Fitting a minibinder to a GntR-type protein

A phenylalanine sits on one of the target's helices, with methionine, leucine and isoleucine side chains for company. Together they make a greasy patch with charged residues at its edges. The target is an HTH gntR-type domain-containing protein from Bacillota, and the binder is a 69-residue minibinder with three helices. All structures and outcomes here are computed, so experiments could tell a different story.

Target sequence: MLWQFSGDAPIYSQLIEQIKVGIVSGVFPPGERLPSVRDLATEAGVNPNTMQRALTELERDGLVYSQRTAGRFVTEDKAMIETAKRALAERHITAFLDAMTRLGYQREEVINMLRQEITEGGNGDVSLAV

Starting binder: SEEEADEIDEKLDEEVEARLSPEDREAYRRLQRKFKNIAKSAGFASKDAYYEFMDAYRKFLIFLFFIPN

The predicted pose of the binder on its target:
Amino acid sequence: MLWQFSGDAPIYSQLIEQIKVGIVSGVFPPGERLPSVRDLATEAGVNPNTMQRALTELERDGLVYSQRTAGRFVTEDKAMIETAKRALAERHITAFLDAMTRLGYQREEVINMLRQEITEGGNGDVSLAV
Amino acid sequence: SEEEADEIDEKLDEEVEARLSPEDREAYRRLQRKFKNIAKSAGFASKDAYYEFMDAYRKFLIFLFFIPN
């Protein structure tokens, strides 16, 4: 798991986002058992209580579920994973385009820059849909 | 500091690049260079604003290269 923390947001909200990325990318496949709270907290270098709060929120969002004595699991609902993927994509795309707009770039300019650099012939496997 | 932030960025870039195909790795590097140069030329009001921009674009790039359609 690639853990990346900035200084500007609460750590627990960053944990939520990064675990969501793990789920939507397939690092944590549907129905698979997640590492324990302690193991995740150790790996991320965070307080276990903070990790617990993050996992509780993911449970409330329906991306994670608990089974008594067995631990926590990624949802088996692939439609819910796809919904989370779209929401995450929308947030990151919007944040980046807003940042570029503040620098004076038009949305079309940014999209053209990305297309030019990502693929030759403009038809790579990376989607630029928004 | 700026040197420490740049060093962290380089380590994160190495971790991302290690997981990409050779073709995607080249595209990632070109985009990183282009947007880093834009950010350095932009005249951000503070170091915090600069690092906030760098974080936003890095997360966006990771999404582009690791979250398949």

The binder meets target F96 and its surroundings mainly through its second and third helices. Each variant is made from the incumbent, the best design so far, and compared with it. Edited residues always belong to the binder, and the residues they touch belong to the target.

1. E15Q removes a negative charge from the first helix, where the glutamate rests against target L2. For binding to the target, the edit is predicted to be inconsequential. The glutamine reaches L2 as well, which suggests that the contact does not depend on charge. The starting design remains the incumbent.

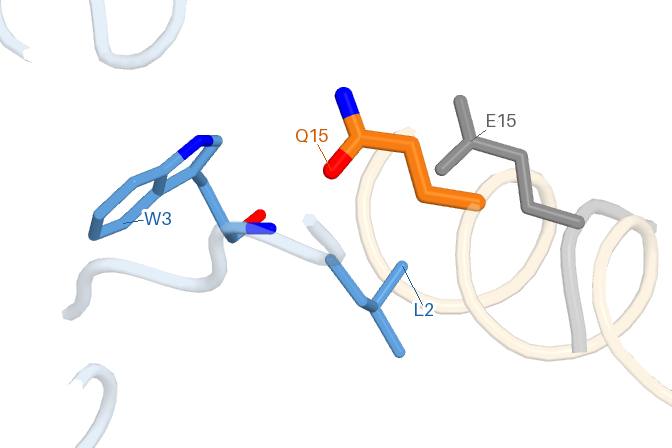
E15Q beside target L2 and W3, with the old side chain in gray, the new one in orange and target residues in blue. Throughout, dashed lines are the polar contacts of just the one model drawn; the discussion ignores those that don't recur across predictions.

2. I67V shortens a residue in the binder's tail that touches target V24 and K85. For this variant, the predicted affinity holds steady. Valine keeps K85 but loses V24, and the salt bridge from binder K59 to target E17 disappears. Meanwhile, binder F35, F53 and F63 gain hydrophobic contacts, and binder E52 no longer sits close to the like-charged target D8. Gains and losses may simply cancel, and the edit is not kept.

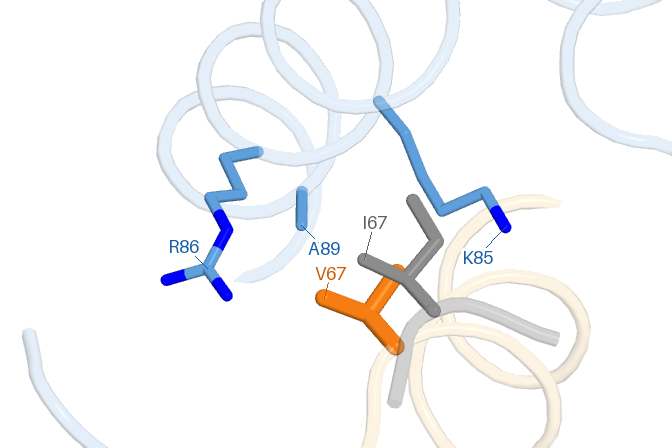
I67V near target K85, R86 and A89, with the old binder laid onto the new pose.

3. F35W enlarges a ring on the second helix that nestles against target F96, M100 and L114. The thing to know about F35W is that it greatly weakens the predicted interaction. The model can no longer place the binder with confidence, so there are no new contacts to read. Tryptophan's double ring is probably too bulky for the space. F35 stays.

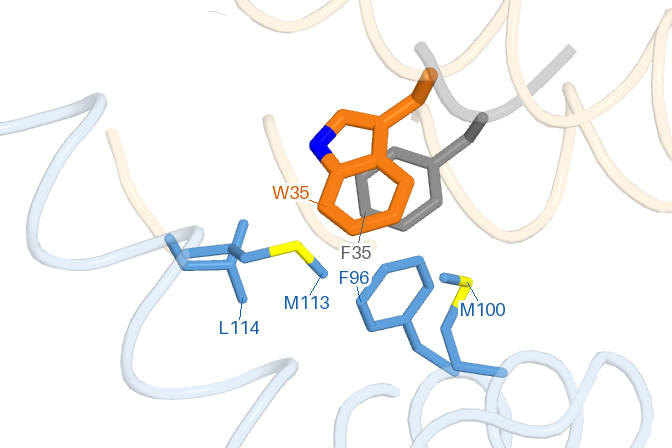
F35W among target F96, M100, M113 and L114.

4. N69F replaces the binder's last residue, which lies against target S127 and hydrogen bonds to it. In this model, the edit appears to leave the binder no better or worse at binding. The phenylalanine finds target A89 instead, and binder R58 picks up target Q4. A chain end can plausibly trade one modest contact for another at little cost. The incumbent is unchanged.

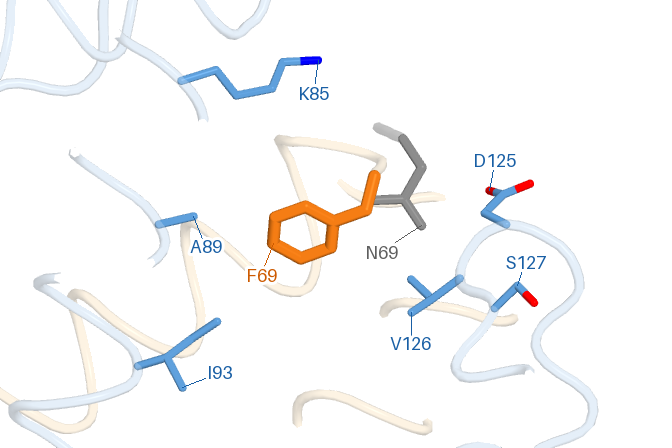
N69F with target residues including K85, A89, I93 and S127.

5. K34E reverses a charge on the second helix, where the lysine lies along target M113 and E117 and forms a salt bridge with E117. With K34E, predicted binding weakens sharply. No reliable bound arrangement emerges. The likely reason is that an attraction becomes a repulsion, with one carboxylate facing another. The lysine is retained.

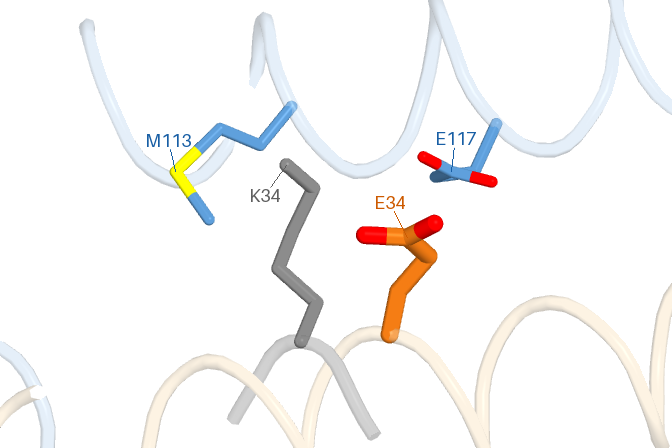
K34E next to target M113 and E117.

6. I38W puts a large aromatic in place of a second-helix isoleucine that touches target M100 and Y105. Honestly, the mutant looks like a big step backward in the prediction. The binder's position becomes uncertain. Tryptophan is hydrophobic too, but a gap that suits a compact, branched side chain may have no room for a broad, rigid one. The edit is dropped.

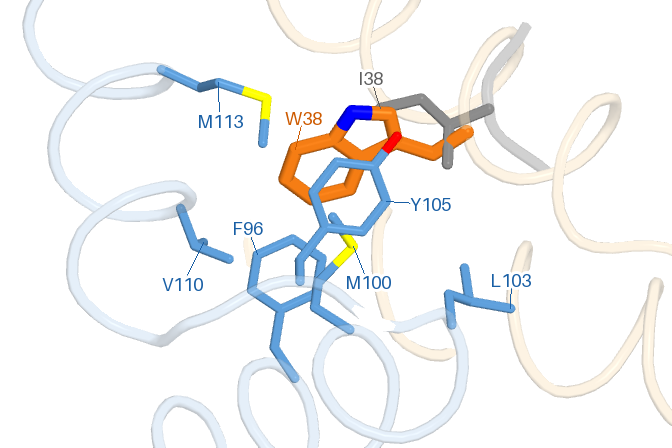
I38W near target M100, L103, Y105 and M113, with the variant laid onto the earlier design's pose.

7. L12E brings a charge to a first-helix position that touches target Q4. For binding to the target, the computed effect is negligible. The glutamate contacts L2 instead, and binder F63 gains target L88. As with position 15, this part of the binder seems fairly indifferent to side-chain chemistry. The starting design carries on.

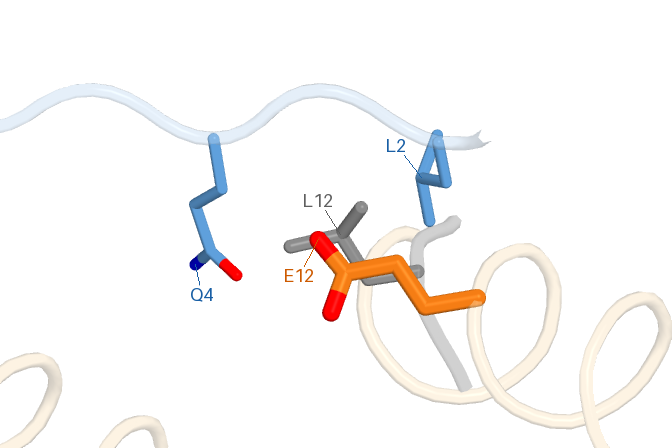
L12E beside target L2 and Q4.

8. I67A cuts the tail isoleucine, which touches target V24 and K85, down to a methyl group. For this variant, the predicted affinity declines. The model offers no trustworthy pose. Since valine is tolerated here, the position probably needs some hydrophobic bulk, and alanine supplies too little. I67 stays.

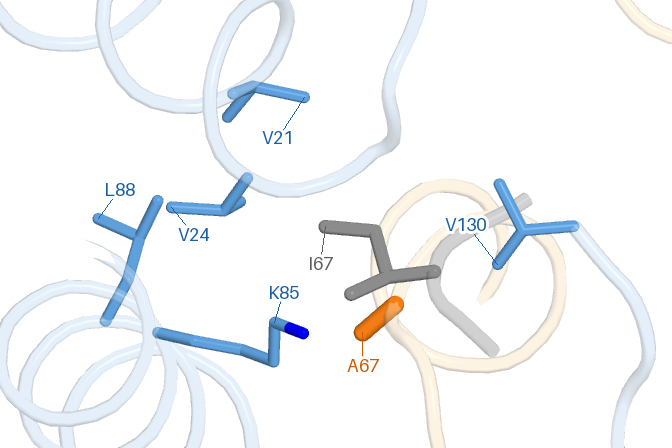
I67A near target V21, V24, K85 and L88.

9. F35L+F60Q replaces a pair of aromatics. F35 touches target F96, M100 and L114, while F60, on the third helix, touches I93, F96 and L114. The thing to know about this pair is that it severely weakens the modelled interaction. No dependable complex is left to inspect. Shrinking one ring and swapping the other for a polar amide probably leaves target F96 poorly covered, though the blame cannot be divided. Neither edit is kept.

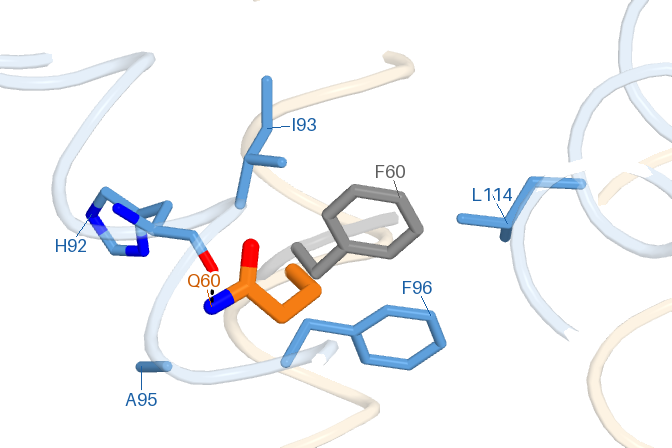
The F60Q edit near target H92, I93, F96 and L114.

10. A27L lengthens a second-helix alanine that has no consistent contact with the target. In this model, the edit appears to leave the binder better at binding. The leucine reaches target E117 and I118, although binder L31 loses touch with target L114. The gain probably comes from covering hydrophobic surface that alanine cannot reach, including the carbon stem of the glutamate. This variant becomes the incumbent, and what follows builds on L27.

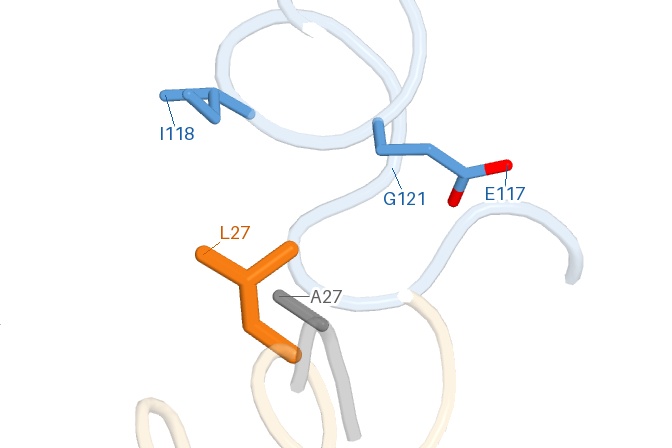
A27L beside target E117, I118 and G121.

11. F53L swaps a third-helix ring that lies against target A99, M100 and L103 for a smaller aliphatic side chain. With F53L, predicted binding falls steeply. The model cannot settle on a placement. Leucine is still greasy, so the loss suggests that this spot needs the reach or broad face of phenylalanine. F53 stays.

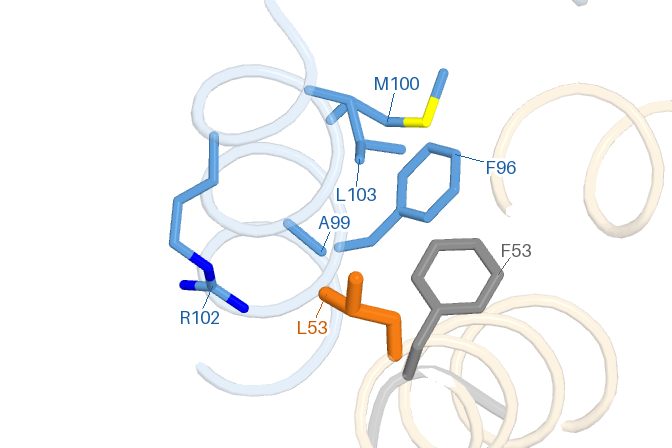
F53L among target F96, A99, M100 and L103.

12. K34M+P68R changes the lysine that touches target M113 and pairs with E117, along with a tail proline whose backbone hydrogen bonds to target K85. Honestly, this mutant looks like a step backward in the model. Methionine keeps contact with M113 and E117 but cannot form the salt bridge, while arginine only grazes the target's end, L128 to V130. Either lost polar interaction could account for the decline. Both edits are set aside.

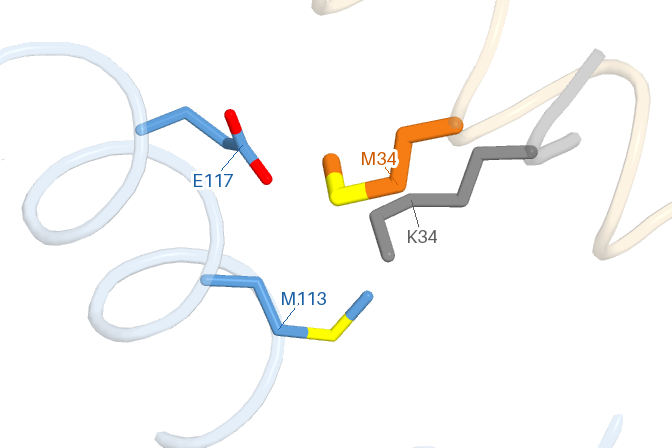
The K34M edit next to target M113 and E117.

13. F53H+F60Y makes both rings more polar. F53 sits against target A99, M100 and L103, and F60 against I93, F96 and L114. For binding to the target, the combination is predicted to be very harmful. It yields no credible pose. Burying histidine's nitrogens or tyrosine's hydroxyl without a hydrogen-bond partner is costly, and either could be responsible. The incumbent keeps its phenylalanines.

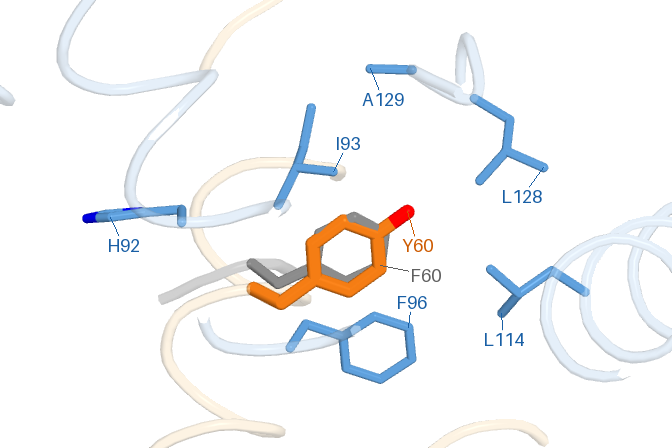
The F60Y edit near target H92, I93, F96 and L114.

14. R30L+I62V alters a second-helix arginine that forms a salt bridge with target E117 and touches G121, plus a third-helix isoleucine that only brushes target Q4. For this variant, the predicted affinity drops a long way. Where the binder sits is no longer clear. Losing the arginine's charge is the more obvious suspect, but I62V is not tested separately and could disturb the binder's own packing. Neither carries forward.

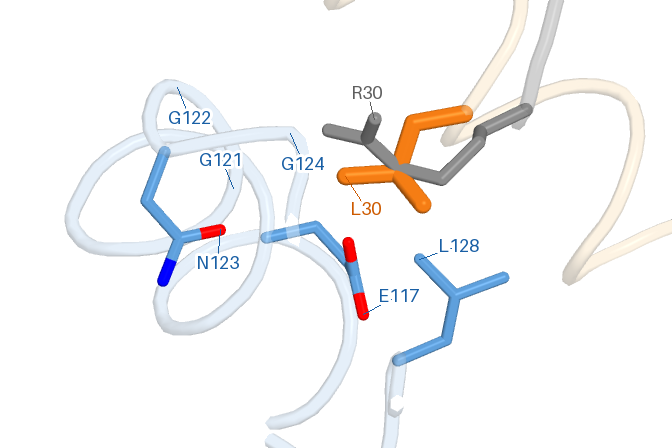
The R30L edit near target E117, G121 and the loop residues that follow.

15. K34Q+N69L neutralizes the lysine that lies along target M113 and pairs with E117. It also replaces the terminal asparagine, whose backbone hydrogen bonds to target K85 in the incumbent. The thing to know about these edits is that together they greatly weaken predicted binding. The modelled complex is too uncertain to interpret. Position 69 tolerated phenylalanine earlier, so suspicion leans toward the missing salt bridge, without proof. The incumbent stands.

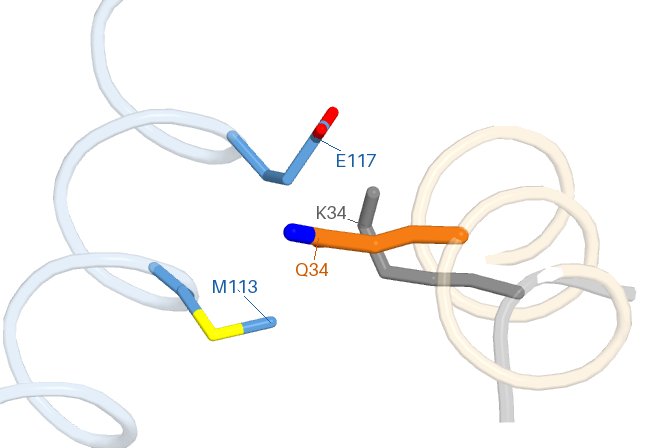
The K34Q edit beside target M113 and E117.

16. Y57H+F60T changes third-helix aromatics that both touch target F96, with F60 also reaching I93 and L114. In this model, the pair appears to leave the binder far worse at binding. No convincing pose remains. Smaller, more polar side chains are probably a poor match for this greasy surface, though their separate effects are unknown. Both are discarded.

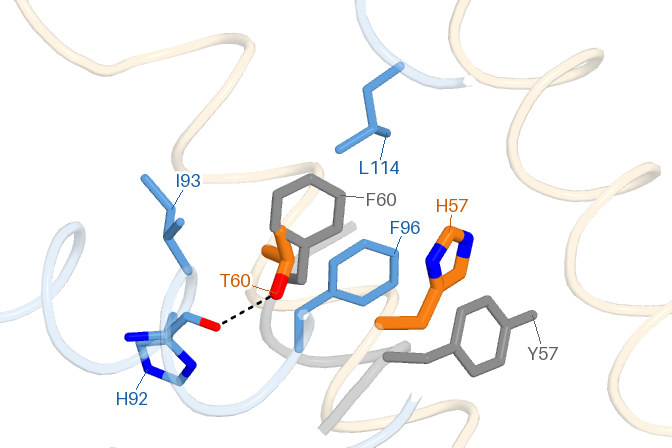
F60T and Y57H near target H92, I93, F96 and L114.

17. V16W+R30S enlarges a first-helix valine that just skims target L2, and shortens the arginine that touches target G121 and pairs with E117. With these edits, predicted binding weakens. Tryptophan settles against L2, and serine hydrogen bonds to E117. That neutral bond may be an incomplete substitute for the salt bridge, though the tryptophan could carry a cost of its own. The incumbent does not change.

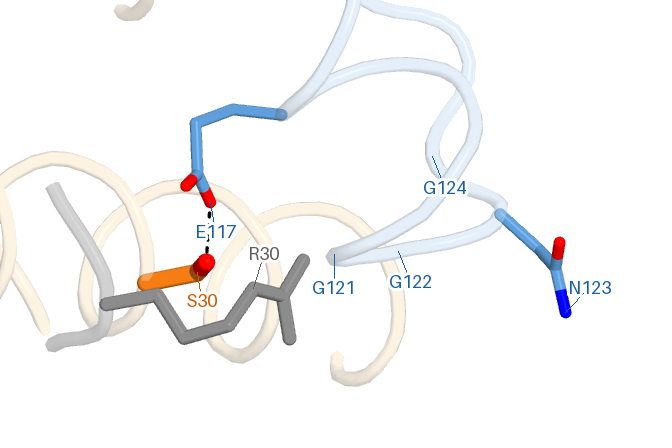
The R30S edit near target E117 and G121 to G124.

18. L64R replaces a third-helix leucine that has no stable target contact in the incumbent. Honestly, the mutant looks like a step backward for predicted binding. The arginine makes only glancing contact with target I118 and V126, and binder F53 gains target F96. These contacts do not really explain the decline, although a charge beside hydrophobic residues may be unwelcome. L64 stays.

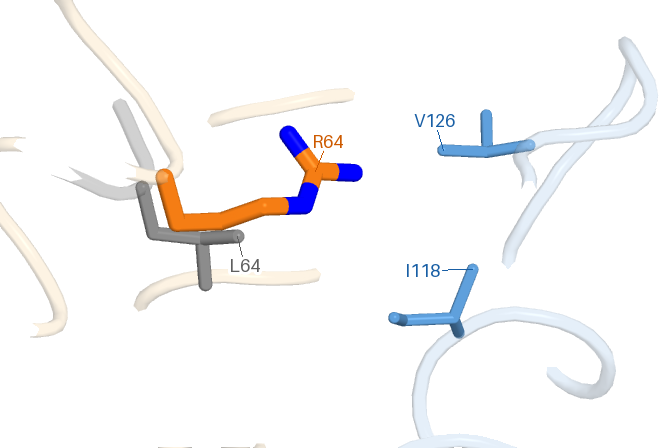
L64R beside target I118 and V126.

19. Y57F+F63V removes the hydroxyl from the tyrosine touching target F96 and shrinks a third-helix ring that touches target A89. For binding to the target, the combination is predicted to be strongly beneficial. F57 keeps its contact with F96, V63 reaches A89, H92 and I93, and binder F53 now meets F96 too. The smaller valine may let the helix sit more snugly, and losing the hydroxyl may suit the greasy surroundings, but neither edit can be credited alone. Both are kept.

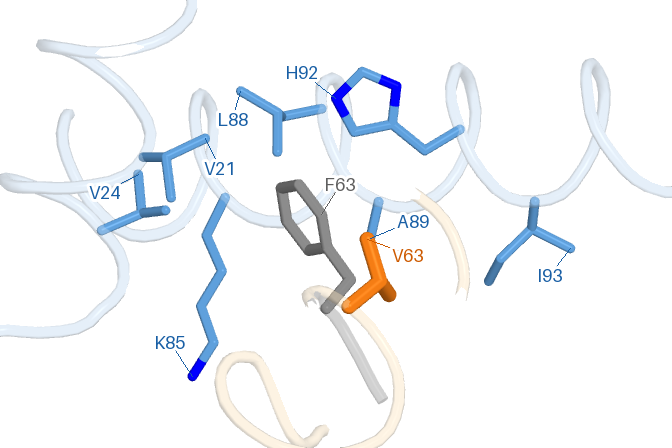
The F63V edit among target residues including L88, A89, H92 and I93.

The best design overall is A27L+Y57F+F63V. It is predicted to bind far better than the starting design, and its interface is modelled with confidence.

Final binder: SEEEADEIDEKLDEEVEARLSPEDRELYRRLQRKFKNIAKSAGFASKDAYYEFMDAFRKFLIVLFFIPN

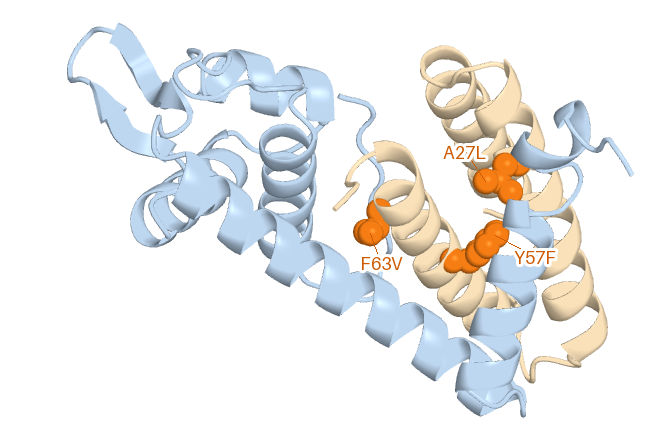
The whole final complex, with the target in pale blue, the binder in pale orange and the side chains that differ from the start as orange spheres.

For this target, the predictions favor a closely fitted hydrophobic core around target F96, M100 and L114, supplied by phenylalanines at binder positions 35, 53, 57 and 60, with a compact isoleucine at 38. They argue against tryptophan at 35 or 38 and leucine at 53. Every variant that makes position 60 more polar also fares badly in the model, although each carries another edit.

At the edge of that core, the predictions favor positive charges facing target E117, from binder K34 and probably R30, and they strongly disfavor glutamate at 34. They also favor a leucine at 27 to reach target I118, a small branched residue at 63 when paired with F57, and isoleucine or valine over alanine at 67. Arginine at 64 is best avoided, while positions 12, 15 and 69 appear tolerant of the changes tried there alone.